Q: The target is a CYTH domain-containing protein from an unclassified Nitrospirota bacterium, possibly just one domain of it: MEIHQVEGFDPQRRSFNRNAEIHRSDQGLSGRFHYEGLRVETGTHFEVHLVMADLIERLQRLGFAQLRSRVNFKGSRYLAERHPWVDYQDPVAR

The starting binder is a nanobody, numbered sequentially rather than by an antibody scheme: QVQLAETGGGLVQPGGARTLSCAASESISRLNSMGWYRQAPGKPRELVAEITLFGSTRYGDSLKGRFTISRDNAANTVNLQMNNLAPEDTALYYCNAKLIRDYKRSDYWGQGTQVTVSS

The two are predicted to dock like this:
Amino acid sequence: MEIHQVEGFDPQRRSFNRNAEIHRSDQGLSGRFHYEGLRVETGTHFEVHLVMADLIERLQRLGFAQLRSRVNFKGSRYLAERHPWVDYQDPVAR
Amino acid sequence: QVQLAETGGGLVQPGGARTLSCAASESISRLNSMGWYRQAPGKPRELVAEITLFGSTRYGDSLKGRFTISRDNAANTVNLQMNNLAPEDTALYYCNAKLIRDYKRSDYWGQGTQVTVSS
Repeated sequence: MEIHQVEGFDPQRRSFNRNAEIHRSDQGLSGRFHYEGLRVETGTHFEVHLVMADLIERLQRLGFAQLRSRVNFKGSRYLAERHPWVDYQDPVAR
Repeated sequence: QVQLAETGGGLVQPGGARTLSCAASESISRLNSMGWYRQAPGKPRELVAEITLFGSTRYGDSLKGRFTISRDNAANTVNLQMNNLAPEDTALYYCNAKLIRDYKRSDYWGQGTQVTVSS
């Protein structure tokens, strides 16, 4: 499974770093994220970037901000080099 | 790699309505978001409307609810309905698409379609 590191600020404006897990099933790919009792699960999608888009939008709706992610583990191996961070644009100011 | 083609621009009278369409060379269901920006002469480009893959929308601050963005998955287009047009809406309107894939963020832009609101 792929593991993506997610960083940013939580709804209480504390910095965080957590892993999101990309799971495969017969229906496609889905994402899971756990943070201090919060459990977020995405819908099912056919591509990893769609799962990540779903997860990020759900986190943004919950008040997470300044989110960025990178792949940390892909398939059956750890990545030897760190991939670059991808930054996600926050929603329009509240 | 994503090509965007805008249609629907032209001359319109004040108070009129117009729909812009943007067709994409890739399935819009695989793009993180699509939207519209505009630029009038001598002014910076500004957000008009954006719609995410999952249907969330956002609008530029100056539009006062006159514009509506929507997706048409069957036509593979993103459409901008503009109502009650005024001379200040005269601008070159650009379609934009955002894709976050293969560990990078990419923006794609159309060539723009002119909307002119004349008295």

Where does it sit?

A: The nanobody's CDR loops meet a target helix carrying His49, Leu50 and Glu57, a strand carrying Val71, and the stretch from His83 to Val92. All structures and binding outcomes here are computer predictions, not measurements. Each trial alters the working design, the best nanobody so far.

Q: The first trial is Tyr103→Lys in CDR3. What does the tyrosine touch, and how does lysine fare?

A: Tyr103 rests against the target's Val71 and His83 and hydrogen-bonds to its Lys74. The replacement is predicted to be very harmful and is dropped. No reliable binding arrangement emerges, perhaps because a flexible, charged chain cannot cover that patch as a flat ring does.

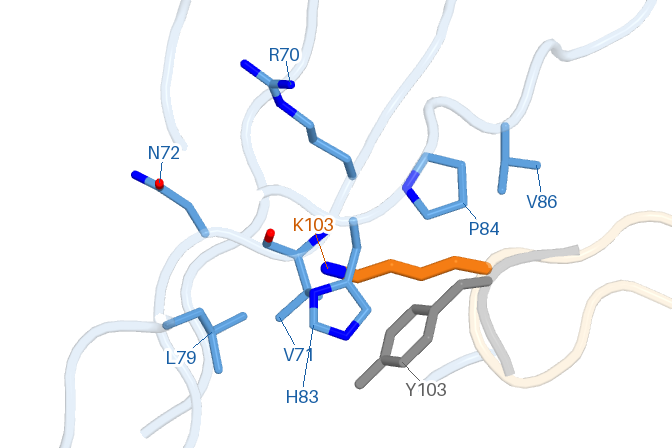
Tyr103→Lys overlaid on the earlier pose near target Val71 and His83, with the old side chain gray, the new one orange and target residues blue. Only one of the repeated predictions is pictured each time, with dashes for its possible hydrogen bonds; the text goes by what most predictions agree on, which may be fewer bonds.

Q: What about Ser56→Asn in CDR2?

A: Ser56 hydrogen-bonds to the target's Glu57. The change is predicted to be harmless, but with no gain, serine stays. Asparagine only grazes target Glu57 and Gln60, suggesting that the original bond is not essential.

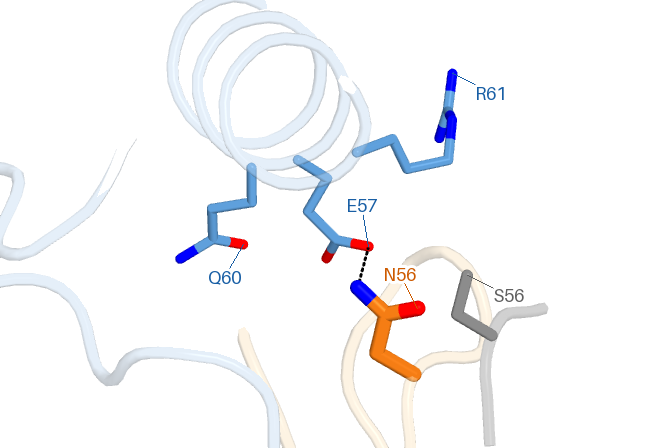
Ser56→Asn beside target Glu57, Gln60 and Arg61.

Q: And Leu53→Val, in the same loop?

A: Leu53 leans on the target's Leu50. Valine is predicted to be helpful and enters the working design. It keeps that hydrophobic contact, while binder Thr52 now also nestles against target Glu57. The shorter side chain may let the loop settle closer to the helix.

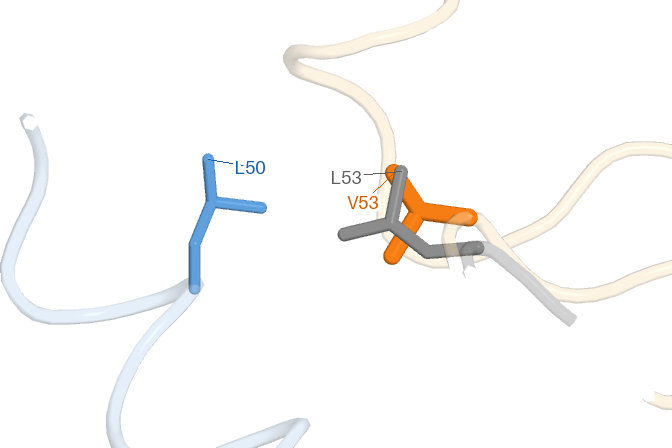
Leu53→Val next to target Leu50.

Q: How does Arg105→Tyr in CDR3 do?

A: Arg105 hydrogen-bonds to the backbone of target Asp87. This replacement is predicted to be harmless and is not adopted. Tyrosine lies against target Val86 instead, and binder Tyr103 picks up contact with target Lys74. Nonpolar contact seems a fair trade for the hydrogen bond.

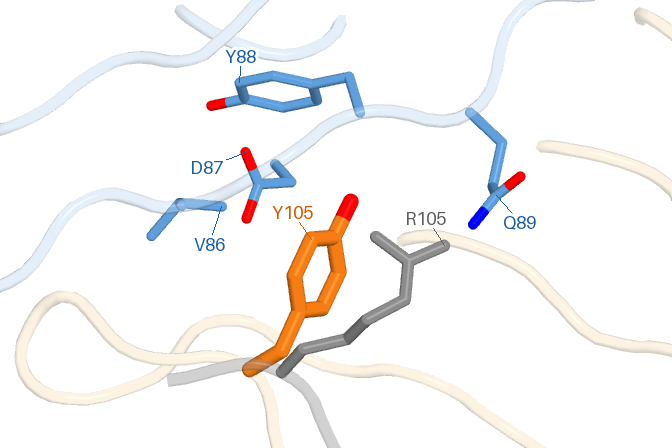
Arg105→Tyr alongside target Val86 through Gln89.

Q: What happens with Ser56→Thr?

A: The serine still has its hydrogen bond to target Glu57. Threonine is predicted to be harmless, and the working design stays as it is. Its hydroxyl can make the same bond, and the extra methyl group apparently adds little.

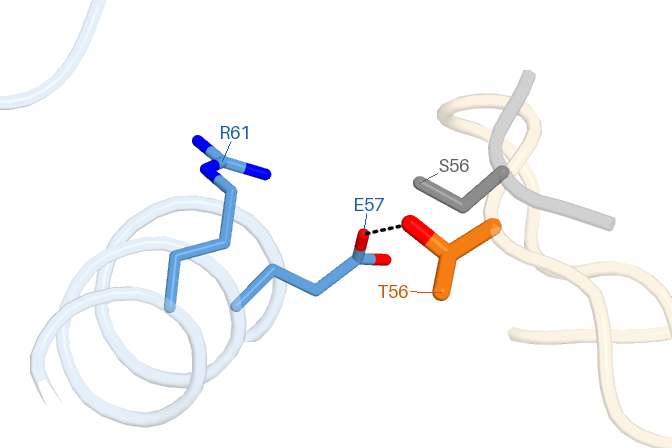
Ser56→Thr near target Glu57 and Arg61.

Q: Next, Ile100→Thr, Arg101→Phe and Tyr103→His come together in CDR3. What do they replace?

A: Ile100 touches the target's Val86 and Tyr88, Arg101 forms a salt bridge with its Glu47 and lies against its His49, and Tyr103 covers its Val71 and His83. The combination is predicted to be severely harmful and is discarded. The nanobody has no dependable placement. Losing hydrophobic surface and a charge pair together could explain this, but no single replacement can be blamed.

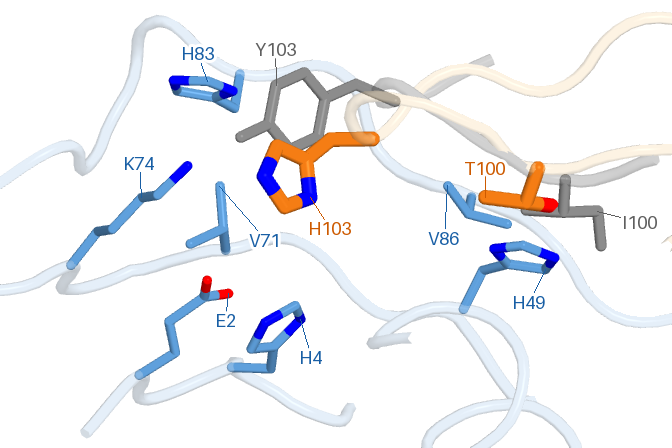
Tyr103→His and Ile100→Thr among target residues including His49, Val71, His83 and Val86.

Q: And Tyr103→Ser alone?

A: This removes the ring lying on target Val71 and His83. It is predicted to be very harmful, so tyrosine remains. Again the complex cannot be modelled with confidence. Serine offers a hydroxyl but little bulk, which, taken with the lysine result, suggests that the ring matters.

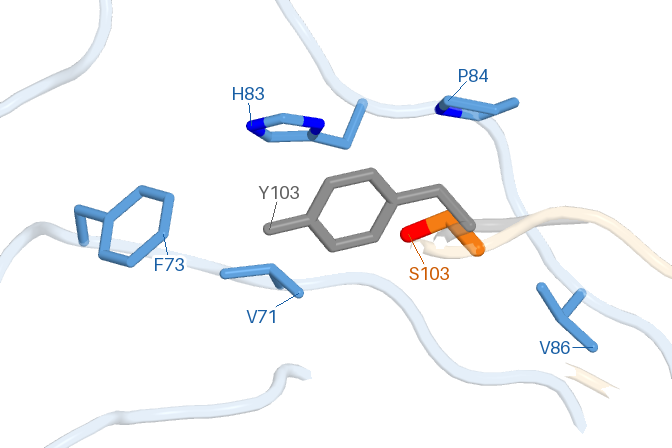
Tyr103→Ser overlaid on the earlier pose, near target Val71, Phe73 and His83.

Q: What does Ser29→Arg in CDR1 do?

A: Ser29 only brushes the target's Leu50. Arginine is predicted to be harmless and is not kept. Its contact with that leucine is just as faint, so the position probably lies at the rim, with room for a long side chain.

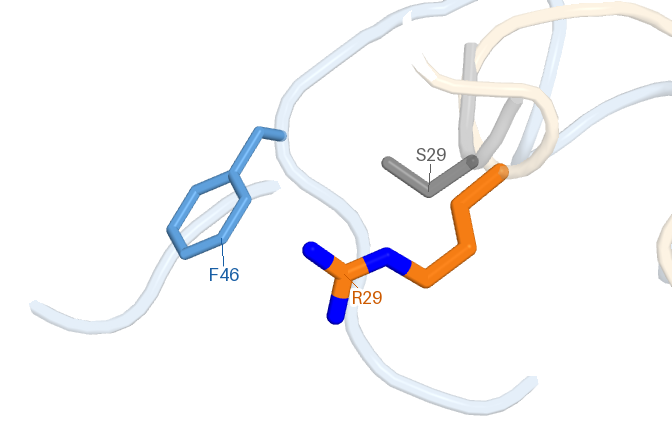
Ser29→Arg with target Phe46.

Q: What about Arg30→Tyr, Thr52→Phe and Arg105→Leu, one in each CDR?

A: Arg30 has a salt bridge to target Glu47 and a backbone hydrogen bond with target His49. Thr52 touches and hydrogen-bonds to target Glu57, and Arg105 bonds to the backbone of target Asp87. Together the replacements are predicted to be helpful, and all three join the working design.

The nanobody shifts, with Tyr30 against target His49, Phe52 against target Gln89 and Leu105 against target Val86. Binder Phe54 reaches target Leu50, and both Phe54 and Gly55 gain backbone hydrogen bonds with target Glu57. Binder Arg101 loses its salt bridge, while Leu99 and Ile100 let go of target His49 and Tyr88, respectively. A closer CDR2 fit may outweigh those losses, though the credit cannot be divided among the replacements.

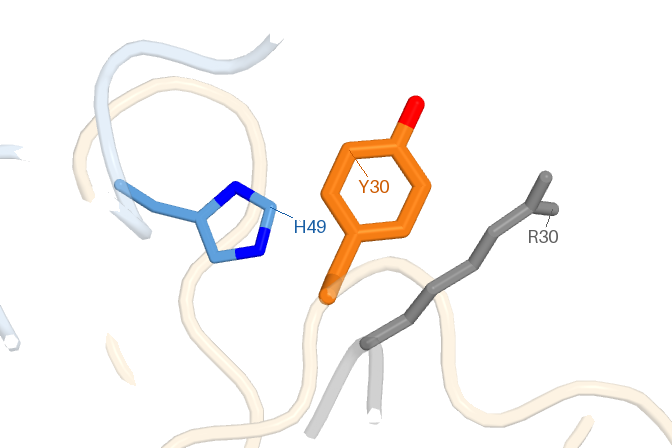
Arg30→Tyr beside target His49, with the old binder overlaid on the new pose.

Q: How does Thr57→Phe in CDR2 fare?

A: Binder Thr57 pairs backbone to backbone with the target's Val92. Phenylalanine is predicted to be strongly harmful and is rejected. It keeps that bond and adds contact with the valine, but binder Arg58 loses its contact there, and binder Tyr59 loses both its backbone bond to that valine and its contact with target Ala93. The bulky ring may pry its neighbours away from the target's tail.

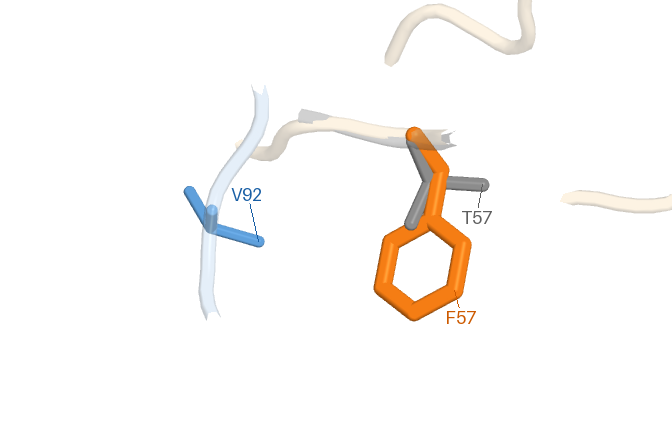
Thr57→Phe next to target Val92.

Q: And Asn32→Asp in CDR1, with Phe52→Asn and Gly55→Tyr in CDR2?

A: Asn32 skims target Ala53 and Tyr88, Phe52 meets target Gln89, and Gly55 has a backbone hydrogen bond with target Glu57. The set is predicted to be very harmful and is left behind. No trustworthy pose results. Adding a charge near an acidic helix, removing a ring or crowding the glycine position could each contribute.

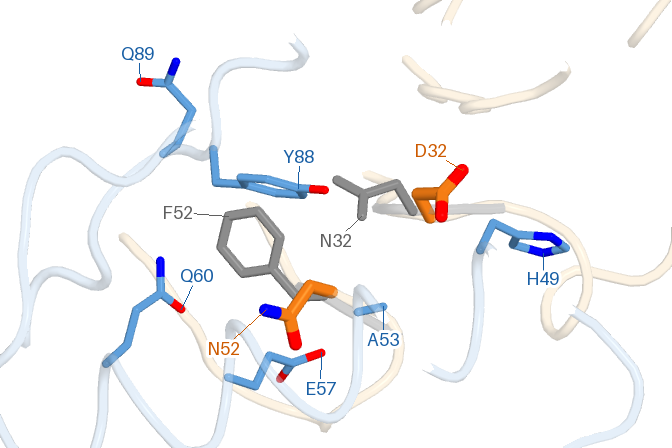
Phe52→Asn and Asn32→Asp overlaid on the earlier pose, near target Ala53, Glu57, Tyr88 and Gln89.

Q: What of Asn32→His, Gly55→Pro and Tyr59→Ala?

A: Asn32 lightly touches target Ala53 and Tyr88, and Gly55 bonds to target Glu57. Tyr59, in CDR2, pairs with the backbone of target Val92 and lies along Ala93 and Arg94. This trio is also predicted to be very harmful and is not retained. The binding position becomes uncertain. Proline lacks a backbone NH to donate and alanine gives up the ring, either of which might be responsible.

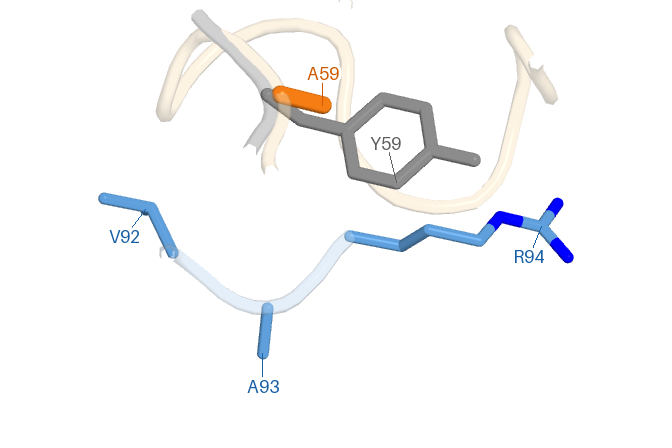
Tyr59→Ala overlaid on the earlier pose, beside target Val92, Ala93 and Arg94.

Q: How about Phe54→Tyr, Gly55→Ser and Tyr103→Phe?

A: Phe54 sits among the target's His45, Leu50, Ala53, Asp54 and Glu57, and like Gly55 it has a backbone bond with that glutamate. Tyr103 now touches target Glu2, His4, Val71 and His83, and hydrogen-bonds to Glu2. These chemically modest changes are predicted to be highly harmful together, and none is kept. No convincing complex forms in the prediction. An added hydroxyl may crowd the helix, position 55 may need glycine's flexibility, or the bond to target Glu2 may matter; the trial cannot separate these.

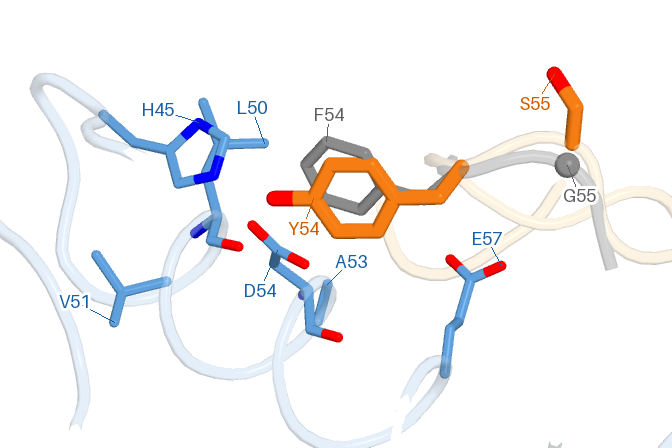
Phe54→Tyr and Gly55→Ser overlaid on the earlier pose, near target His45, Leu50, Ala53, Asp54 and Glu57.

Q: What comes of Leu31→Phe, Arg58→Phe and Leu105→Ile?

A: Leu31, in CDR1, hardly reaches target His49. Arg58 runs along target Gln89 through Val92, and Leu105 touches target Val86. The combination is predicted to be very harmful and is set aside.

Phe58 and Ile105 keep the same partners, while Phe31 has no lasting one. Binder Tyr30 and Leu99 gain interactions with target His49, and Arg101 regains its salt bridge. However, binder Thr57 and Tyr59 lose their backbone bonds to target Val92, and Ser56 no longer presses against target Glu57. The loosening of CDR2 plausibly dominates.

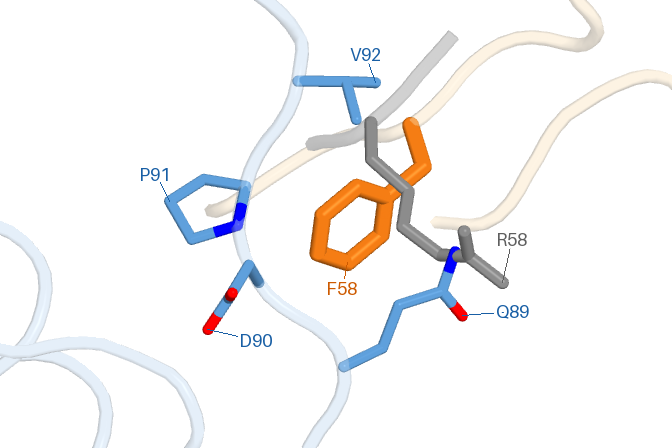
Arg58→Phe along target Gln89, Asp90, Pro91 and Val92.

Q: And Leu31→Phe by itself?

A: The leucine has only that faint contact with target His49. Alone, the replacement is predicted to be helpful, and it is carried forward. Phe31 makes no consistent target contact, so any effect is probably indirect, through the shape of CDR1. Binder Tyr30 gains contact with target Glu47 and a backbone bond with His49, which binder Leu99 also touches again. Binder Arg58 releases target Pro91, and Leu105 releases target Val86. The previous trial's harm therefore likely involves position 58, position 105 or both.

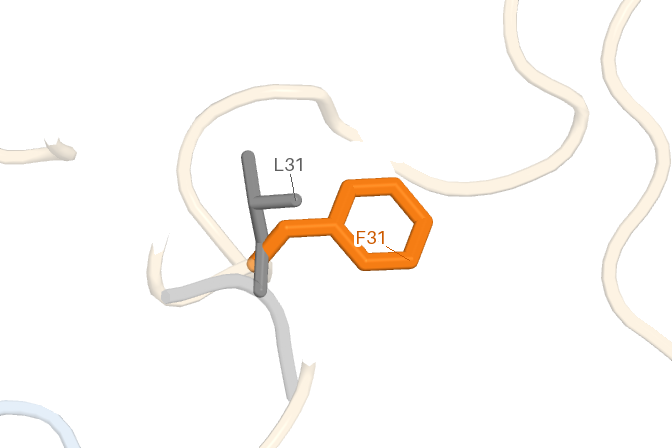
Leu31→Phe, with no target residue close enough to be drawn.

Q: What does Arg58→Gln do?

A: Arg58 now lies against the target's Gln89 and Val92. Glutamine is predicted to be very harmful, so arginine stays. It touches the same residues, but binder Tyr59 loses its backbone bond to target Val92 and its contact with Ala93, and binder Ser56 no longer rests on target Glu57. Similar losses accompany Phe58, so arginine's length or charge may hold this segment in place.

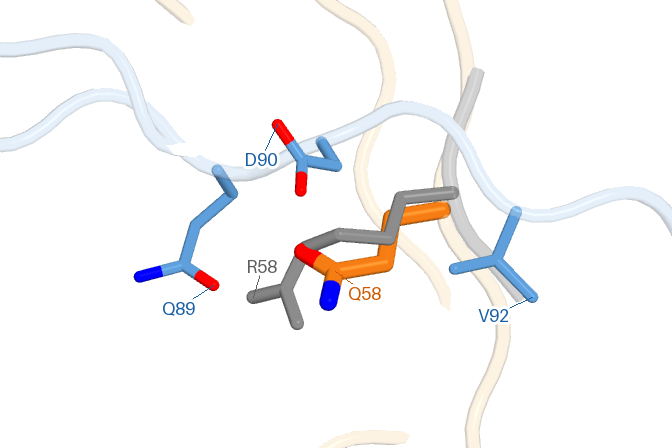
Arg58→Gln near target Gln89, Asp90 and Val92.

Q: Which design is best overall?

A: The one combining Arg30→Tyr, Leu31→Phe, Thr52→Phe, Leu53→Val and Arg105→Leu, which has a confidently modelled interface and is predicted to bind far better than the start: QVQLAETGGGLVQPGGARTLSCAASESISYFNSMGWYRQAPGKPRELVAEIFVFGSTRYGDSLKGRFTISRDNAANTVNLQMNNLAPEDTALYYCNAKLIRDYKLSDYWGQGTQVTVSS

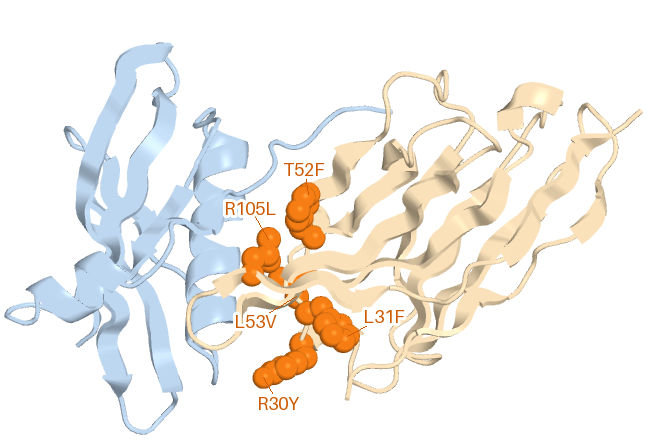
The whole final complex, with the target pale blue, the binder pale orange and side chains that differ from the start as orange spheres.

Q: What does this target want from a binder?

A: The predictions favor a CDR2 fitted closely to the target's helix: compact, hydrophobic Val53 on its Leu50, aromatic Phe52 and Phe54 beside its Glu57, and backbone bonds from binder positions 54 to 56 to that glutamate. They also favor binder Thr57, Arg58 and Tyr59 aligned with the target's tail, pairing backbones at Val92, while framework Gly65, Phe67 and Thr68 hydrogen-bond to target Arg94.

Elsewhere, the favored design surrounds target His49 with Tyr30 and hydrophobic Leu99 and Ile100, with Phe31 apparently helping indirectly. Its Tyr103 sets a ring against target Val71, Phe73 and His83 and hydrogen-bonds to target Glu2. Binder positions 29, 56 and 105 tolerate the single replacements tried, and salt bridges to target Glu47 appear dispensable.

The predictions argue against lysine or serine at binder position 103, a bulky ring at 57 and giving up arginine at 58. Gly55 is safest left alone, although it is only ever replaced in combinations.